An antibody against this site on HspQ, a heat shock protein from Gammaproteobacteria, faced a mixed chemical problem: a loop bearing a leucine and a phenylalanine sat among amide side chains, backbone hydrogen-bonding groups and charges of both signs.

Target sequence: MTDTIKARFGIGEIVQHNLFGYRGVIVDADAGFQGDEGWYNKNAPGNPSKSQPWYHLLVHGSVHHAYAAEINLVKDDTSDPVEHPELDYFFDTFIDGMYHRRRYSN

Starting Fv: VH: QVQLQESGPGLVKPSETLSLTCTVSGFSLSNSLLHWVRQAPGKGLEWLGVIDGYGKATYNTPFTSRLTISVDTSKNQFSLKLSSVTAADTAVYYCARRYDGAFDHWGQGTLVTVSS VL: EIVLTQSPDFQSVTPKEKVTITCRASQSVDQFLHWYQQKPDQSPKLLIKHISTLESGIPSRFSGSGSGTDFTLTINSLEAEDAATYYCQQNNFAPITFGQGTKLEIK

Predicted structure:
Amino acid sequence: MTDTIKARFGIGEIVQHNLFGYRGVIVDADAGFQGDEGWYNKNAPGNPSKSQPWYHLLVHGSVHHAYAAEINLVKDDTSDPVEHPELDYFFDTFIDGMYHRRRYSN
Amino acid sequence: QVQLQESGPGLVKPSETLSLTCTVSGFSLSNSLLHWVRQAPGKGLEWLGVIDGYGKATYNTPFTSRLTISVDTSKNQFSLKLSSVTAADTAVYYCARRYDGAFDHWGQGTLVTVSS
Amino acid sequence: EIVLTQSPDFQSVTPKEKVTITCRASQSVDQFLHWYQQKPDQSPKLLIKHISTLESGIPSRFSGSGSGTDFTLTINSLEAEDAATYYCQQNNFAPITFGQGTKLEIK
């Protein structure tokens, strides 16, 4: 039997960090941690498993991105939009609490 | 209407375990960030830890060896256990919800006195 | 850990006066700075989030400003019910921390 790790969140979903409480919209997802060991040791307190989904986020109300393990995130089920200067690079609509990709962005 | 309410014994003996429950209503516990914050008499606010609706808990560093936070989403409850208490643990204990980085809803607080 | 230092620790104020409370962070907390009011024997109440966004139901005499490391809560035309202790709070760094508090009394 093969165990498969399924992502709980998708691109365009808004999430909250379960420690820091910031909100962000997912712009990309990795099936496992893709950073280097130095970054992980410095920036991933609590040693979240590298063998779970990790998400790239546009952090609401800032210019920053975040890279967070799935175990550290919860769904944001409000209808509140995200403010970020790069939002237009990834999405063009916001419907029912979810951002949608540009059809022809490449 | 969002509500949080702490419950538990108001007096605990030194070296024993302080145990509190927070009962919530008016919001989905499974997607919420639920915190314990305490305030010693006449002192400021001290963050103890957080749990999400999936059961992932994170604790403030001084408490990592003594503190357990747990959640039961089927009962709309989350709880705190603090072991090996001393007089320094005498405080009002608050449960709180956090949204968008801020604590937008607080329980009324419950005083716990540690005394022999 | 990020230390938030509030000033003053205590202030005795007259109604109708303008009151200013400051919060200084030991490192930049970006916009992740919030203010709470706690009246005697009550729970804290959220006043302002993200430096300057007034929470619903909070009187417009309250305002927040600042950036980076230096933040200010202002009460324009103080009212008697504003006698309370005020706290700032940051969530840019773990652990989450509060300022030590500023107590306002009317007199």
């Amino acid at each position: 039997m093969t165990d498969t790790i399924k992502a709980r969140f998708g691109i365009g979903e808004i999430v909250q960090h379960n420690l820091f409480g910031y909100r962000g919209v997912i712009v990309d997802a990795d099936a496992g941690f893709q950073g280097d060991e130095g970054w992980y040791n410095k920036n991933a307190p609590g040693n979240p498993s590298k063998s779970q989904p990790w998400y790239h986020l546009l952090v609401h109300g800032s210019v920053h991105h975040a890279y967070a393990a799935e175990i550290n995130l919860v769904k944001d089920d409000t209808s509140d939009p995200v403010e970020h200067p790069e939002l237009d690079y990834f999405f063009d609509t916001f419907i029912d609490g979810m951002y949608h990709r540009r059809r022809y962005s490449n | 209407q969002v509500q949080l309410q702490e419950s538990g014994p108001g007096l605990v003996k030194p070296s024993e375990t302080l145990s509190l429950t927070c009962t919530v209503s008016g919001f989905s516990l499974s997607n919420s960030l639920l915190h314990w914050v305490r305030q010693a008499p006449g002192k400021g606010l001290e963050w103890l830890g957080v749990i999400d609706g999936y059961g992932k808990a994170t604790y403030n560093t001084p408490f990592t060896s003594r503190l357990t936070i747990s959640v039961d989403t089927s009962k709309n409850q989350f709880s705190l256990k603090l072991s090996s208490v001393t007089a320094a643990d005498t405080a009002v204990y608050y449960c709180a919800r956090r949204y968008d980085g801020a604590f937008d809803h607080w329980g009324q607080g419950t005083l716990v006195t540690v005394s022999s | 850990e990020i230390v938030l230092t509030q000033s003053p620790d205590f202030q005795s104020v007259t109604p109708k006066e303008k009151v200013t409370i400051t919060c200084r962070a030991s490192q930049s907390v970006d916009q992740f700075l919030h203010w709470y009011q706690q009246k005697p024997d009550q729970s804290p109440k959220l006043l302002i989030k993200h430096i300057s966004t007034l929470e619903s139901g909070i009187p417009s005499r309250f305002s927040g400003s600042g950036s980076g490391t230096d933040f200010t809560l202002t009460i324009n035309s103080l009212e008697a019910e504003d006698a309370a202790t005020y706290y700032c709070q940051q969530n840019n760094f773990a652990p989450i921390t509060f300022g030590q508090g500023t107590k306002l009394e009317i007199k």

Both the structures and the effects on binding described here came from computational prediction, and none was measured. Antibody residues are marked VH or VL and numbered sequentially along each chain, while unmarked residues belong to the target. Each round modified the best design so far, the incumbent, and was compared with it.

In round 1, the binder carrying VH R98→N showed a gain in predicted affinity and became the incumbent. The CDR-H3 arginine had rested against F20 and hydrogen-bonded to the backbone of L19 and F20. Asparagine only grazed Q16 and G21, but VH D100 gained backbone hydrogen bonds to both, suggesting that the shorter side chain let the loop settle better.

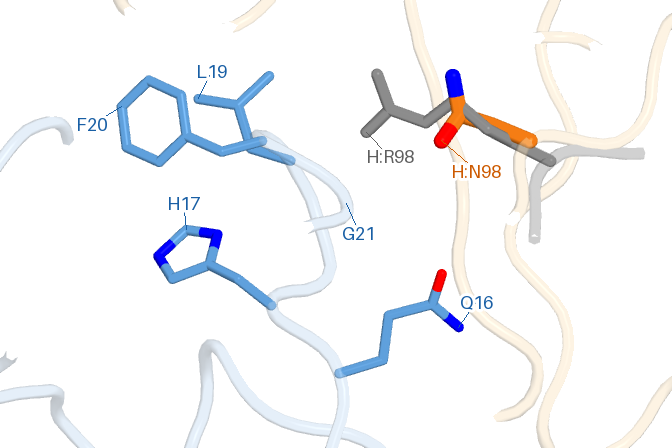
VH R98→N near target Q16, L19, F20 and G21, with the old side chain gray, the new one orange and target residues blue. Each close-up shows one of several predicted models, with close polar atoms joined by dashes; the text goes by what most predictions agree on, which may be fewer bonds.

Round 2 combined VH G101→T, VL N92→H and VL F93→S, which produced tighter predicted binding, and all three were kept. In CDR-H3, glycine's backbone hydrogen bond with G21 gave way to threonine packing against Y22, which VL F32 also reached. Both CDR-L3 positions still only brushed F20. Hydrogen bonds formed from VH N98 to the F20 backbone and VL D30 to S62, while others to D77 and R8 disappeared. Covering the Y22 ring plausibly helped, though this round isolated no single change.

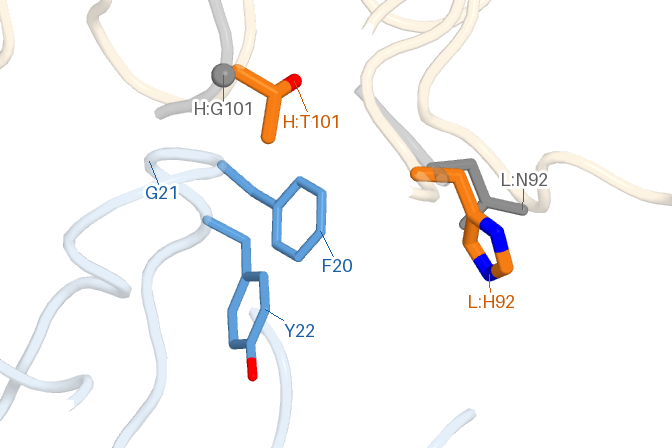
VH G101→T and VL N92→H with target F20, G21 and Y22.

In round 3, VH S30→R with VH N31→K made modelled binding weaker. Positive charges in CDR-H1 might seem suited to D77, but arginine lost serine's hydrogen bond to it and found no stable partner. Lysine still lay against D77, without the earlier backbone hydrogen bond to Q16. Those specific bonds may have mattered more than overall charge.

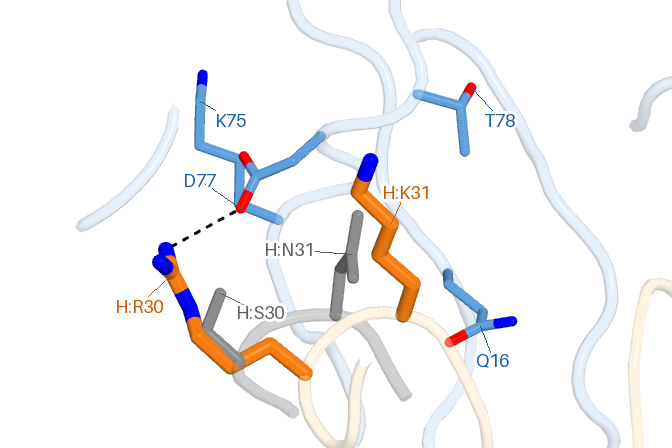
VH S30→R and VH N31→K with target Q16, K75, D77 and T78.

Round 4, VH K56→D plus VL S93→F, was about neutral for predicted binding, so the incumbent stayed. The CDR-H2 lysine had leaned on I71, which the shorter aspartate hardly reached, and the restored phenylalanine skimmed F20 as serine had. Gains and losses elsewhere may have balanced out.

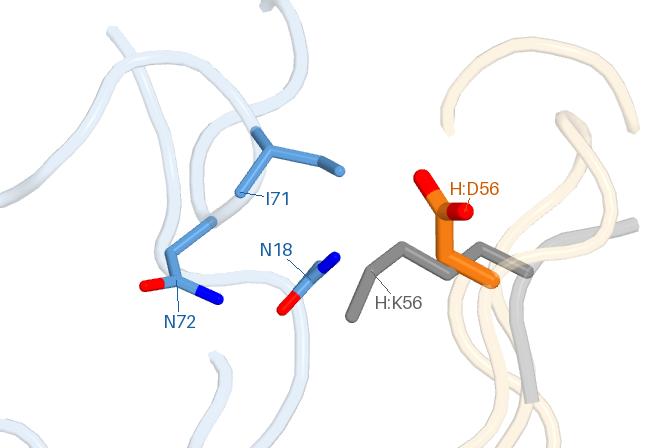
VH K56→D with target N18, I71 and N72.

In round 5, VH D52→S was predicted to be a strongly affinity-reducing change. The CDR-H2 aspartate had packed against N18 and hydrogen-bonded to it, whereas serine made only glancing contact. A carboxylate is a good acceptor for an amide's hydrogens, and serine probably lacked the reach to replace it.

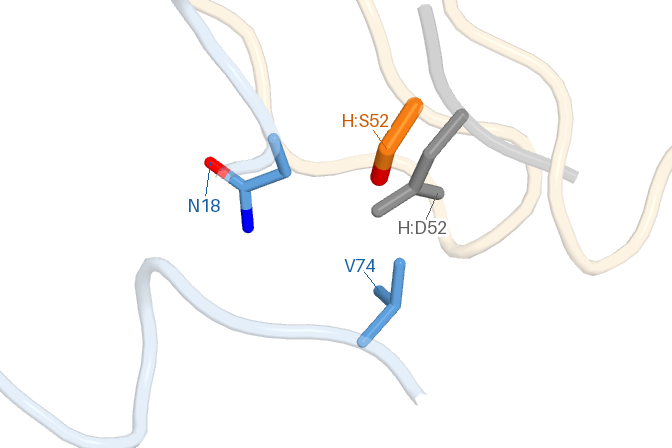
VH D52→S with target N18 and V74.

The round 6 binder, carrying VH Y99→H, showed essentially no change in computed affinity and was not adopted. Tyrosine in CDR-H3 had lain against R23 and hydrogen-bonded to D80, while histidine held no consistent contact. Those interactions apparently contributed little net benefit.

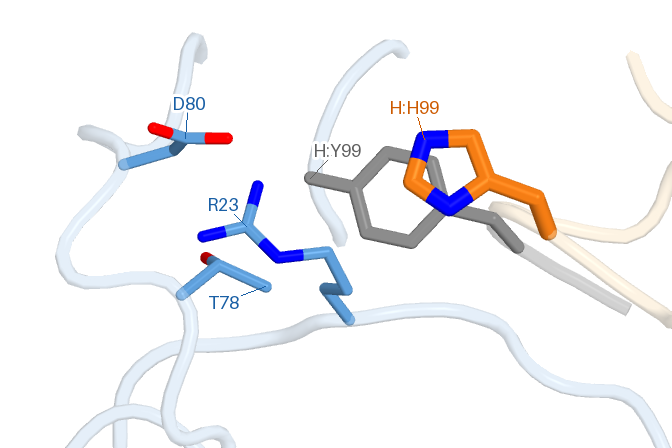
VH Y99→H with target R23, T78 and D80.

In round 7, VH L33→I, VH Y54→R and VL A94→F produced much looser predicted binding. Isoleucine in CDR-H1 extended contact from N18 to Q16 and V74, and phenylalanine in CDR-L3 reached L19 as well as F20, although VL I96 lost L19. In CDR-H2, arginine traded tyrosine's V74 packing for hydrogen bonds to the I71 and L73 backbone, ending up beside positively charged R8. Charge repulsion or crowding at L19 could have explained the loss.

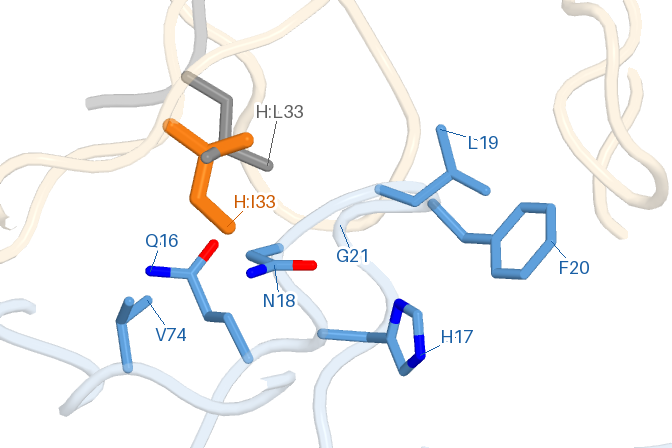
VH L33→I with target Q16, N18, L19 and V74.

In round 8, VL N91→Y made modelled binding far weaker. The CDR-L3 asparagine had nestled against F20 and hydrogen-bonded to its backbone, but tyrosine scarcely met it. The bonds from VH N98 to F20 and VL D30 to S62 also vanished, suggesting that the bulky ring disturbed the fit of both chains.

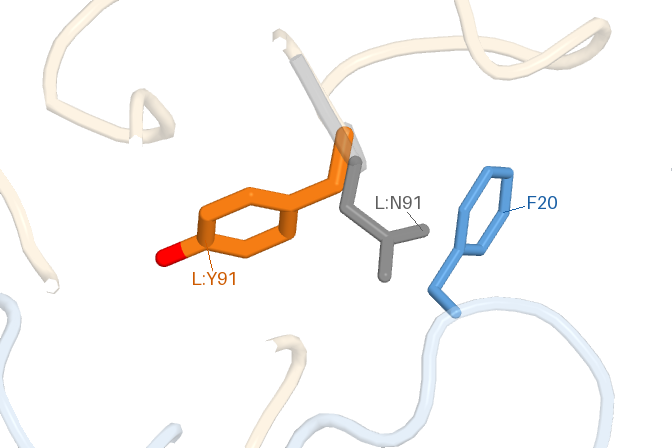
VL N91→Y with target F20.

Round 9, VH L33→I with VH Y99→K, was a gain for predicted binding and gave a new incumbent. Where leucine had contacted only N18, the β-branched isoleucine spanned Q16, N18 and V74. Lysine gave up tyrosine's R23 and D80 contacts and merely brushed T78, while VH N31 regained its hydrogen bond to D77. Broader packing was a plausible cause, though the pair was not separated here. The result also pointed to the other two changes as the trouble in round 7.

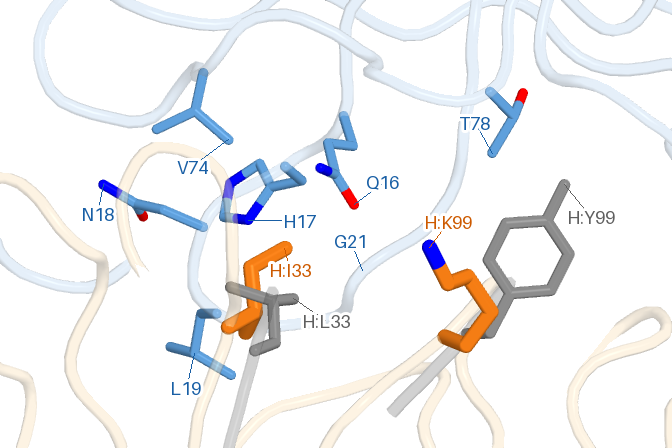
VH L33→I and VH Y99→K with target Q16, N18, V74 and T78.

In round 10, the variant with VH N31→L and VH I33→T sharply reduced computed affinity. Leucine stayed against D77 but could not hydrogen-bond to it, and the K75 contact and backbone bond to Q16 went too. Threonine retained only N18 of isoleucine's partners. Either CDR-H1 change could have been responsible.

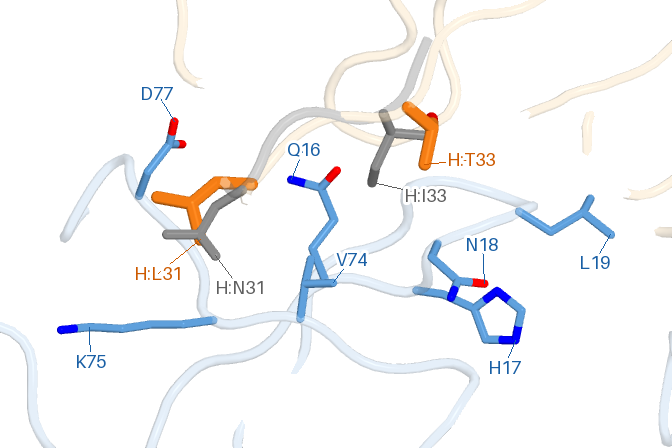
VH N31→L and VH I33→T with target Q16, N18, V74, K75 and D77.

The round 11 binder, carrying VH D52→R and VL N91→H, showed a large loss of predicted affinity. The original residues had hydrogen-bonded to N18 and the F20 backbone, respectively. The variant could not be placed reliably on the target, so there were no new contacts to explain the result.

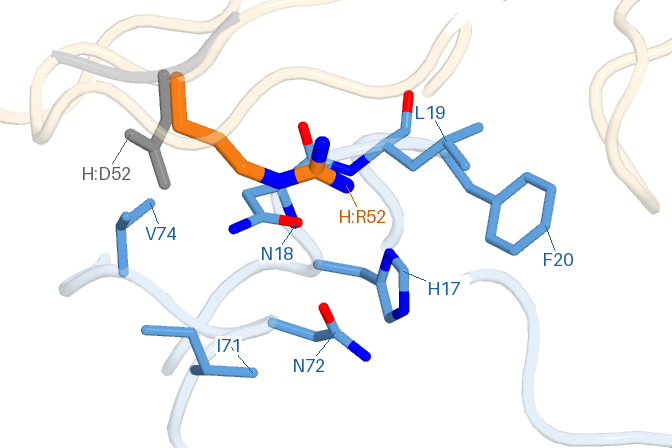
VH D52→R, laid onto the incumbent's pose, with target N18, L19, I71 and V74.

In round 12, VH H35→W with VL N91→Y produced far looser modelled binding. Tryptophan in CDR-H1 pressed against L19, which histidine had hardly reached, but VH V50 lost its own L19 contact. Tyrosine again lacked asparagine's bond to the F20 backbone, and the one from VH N98 went as well. A new salt bridge between VH K99 and D77 did not rescue the combination.

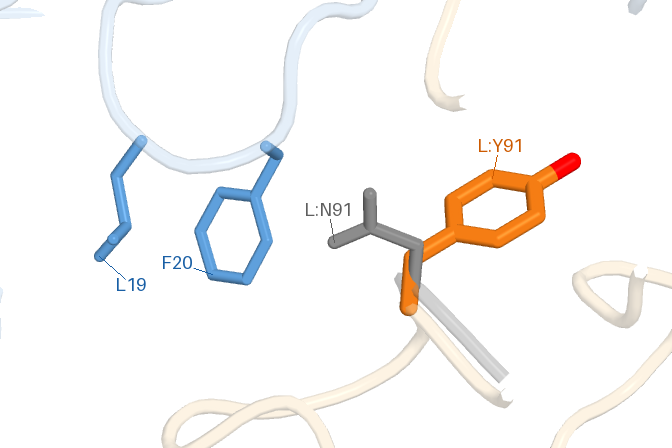
VL N91→Y with target L19 and F20.

In round 13, VH K56→E, VH T101→V and VL N91→D made predicted binding much weaker. Glutamate kept the I71 contact, and valine kept Y22 but lost the G21 backbone bond that threonine made in the incumbent. Aspartate lost the F20 backbone bond, and VH N31 and VH N98 shed hydrogen bonds too. Placing a charge beside the nonpolar F20 ring may have been costly, but no change was isolated.

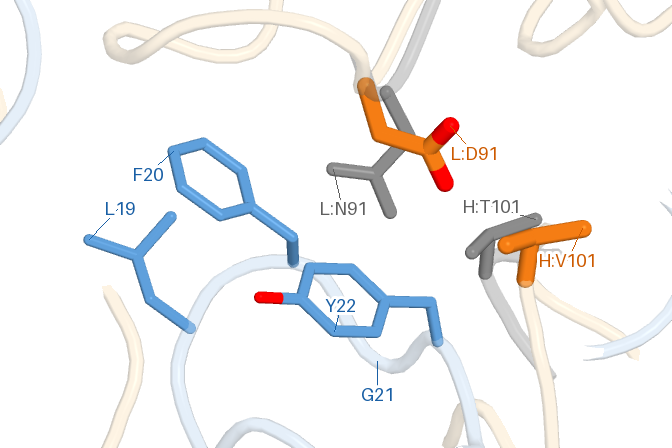
VH T101→V and VL N91→D with target L19, F20, G21 and Y22.

Round 14, VL N91→P, was roughly binding-neutral in the prediction, and the incumbent stood. Proline lost the F20 hydrogen bond and most of the packing, just as tyrosine had, yet the neighbouring hydrogen bonds survived. This suggested that tyrosine's penalty came mainly from its bulk.

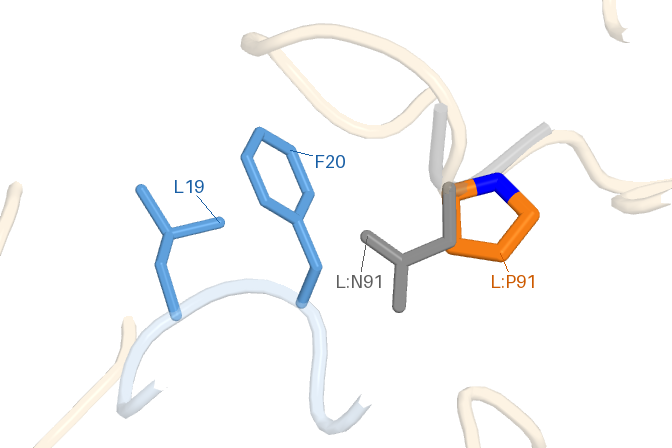
VL N91→P with target L19 and F20.

In round 15, VH I33→T alone was a strongly affinity-reducing change in the model. Threonine held N18 but released Q16 and V74. VH D52 also lost V74, VH N31 lost K75, and VH T101 lost its G21 bond. Since both side chains are β-branched, isoleucine's larger nonpolar surface was probably what counted.

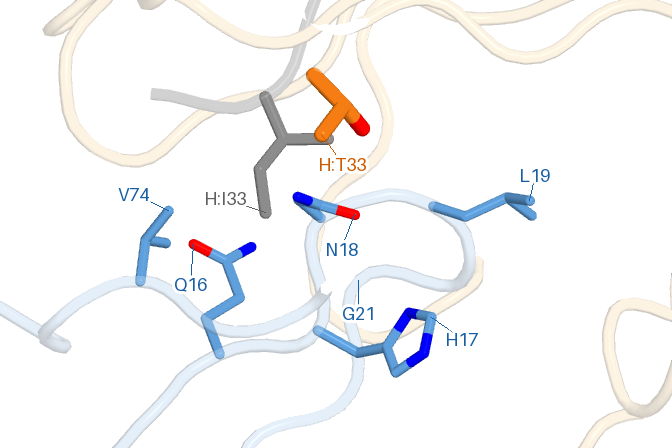
VH I33→T with target Q16, N18, G21 and V74.

The round 16 binder, carrying VH T101→G, showed a loss of predicted affinity. Glycine preserved the backbone bond with G21 but had no side chain to cover Y22. VH N98 lost its F20 bond and VH N31 left D77, and new contacts with L19 and R8 did not compensate. This reversal supported a role for threonine in round 2.

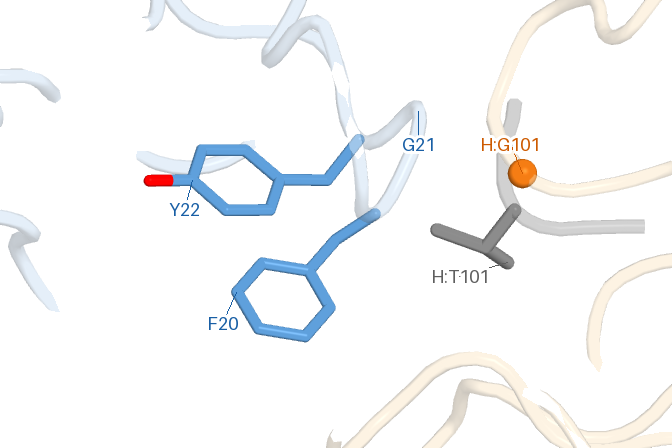
VH T101→G with target F20, G21 and Y22.

In round 17, VL N91→S produced about equivalent predicted binding and was not kept. Serine gave up asparagine's hydrogen bond and only skimmed F20, while VH H35 gained a bond to the L19 backbone. As with proline, a compact, uncharged residue seemed sufficient.

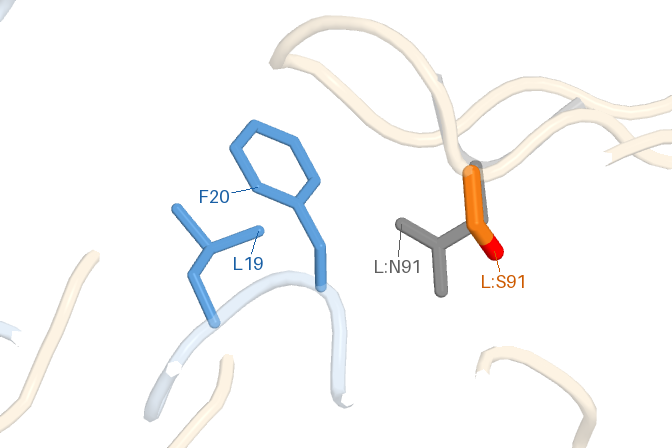
VL N91→S with target L19 and F20.

The best design overall was the round 9 incumbent, predicted to bind far better than the start. It carried VH L33→I, VH R98→N, VH Y99→K, VH G101→T, VL N92→H and VL F93→S.

Final Fv: VH: QVQLQESGPGLVKPSETLSLTCTVSGFSLSNSILHWVRQAPGKGLEWLGVIDGYGKATYNTPFTSRLTISVDTSKNQFSLKLSSVTAADTAVYYCARNKDTAFDHWGQGTLVTVSS VL: EIVLTQSPDFQSVTPKEKVTITCRASQSVDQFLHWYQQKPDQSPKLLIKHISTLESGIPSRFSGSGSGTDFTLTINSLEAEDAATYYCQQNHSAPITFGQGTKLEIK

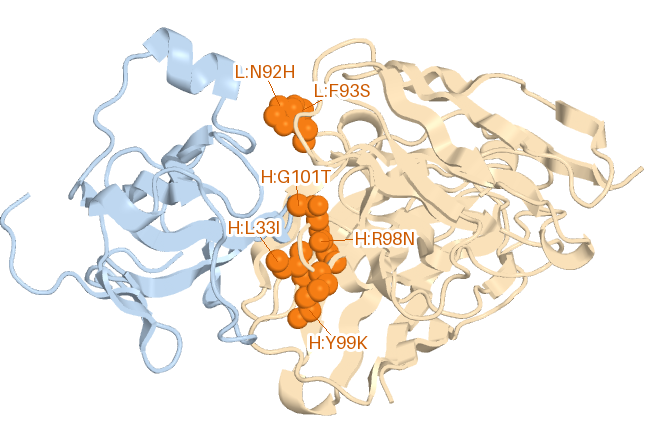
The final complex, with the target pale blue, the binder pale orange and side chains that differ from the start as orange spheres.

For this target, the predictions favored isoleucine at VH 33 across Q16, N18 and V74, aspartate at VH 52 to hydrogen-bond with N18, and threonine at VH 101 against G21 and Y22. They preferred asparagine to arginine at VH 98, beside the F20 backbone. Asparagine also appeared to suit VH 31, near Q16 and D77, although it was only replaced in combinations. Around L19, the best model used the modest side chains of VH V50, VH T58, VL A94 and VL I96.

VL 91 fared best when compact and uncharged, while VH 56, VH 99 and VL 93 looked more permissive. The predictions argued against tyrosine at VL 91 and against trimming VH 33, VH 52 or VH 101. Less certainly, because those changes came in groups, they also disfavored a positive charge beside R8 and extra aromatic bulk at L19.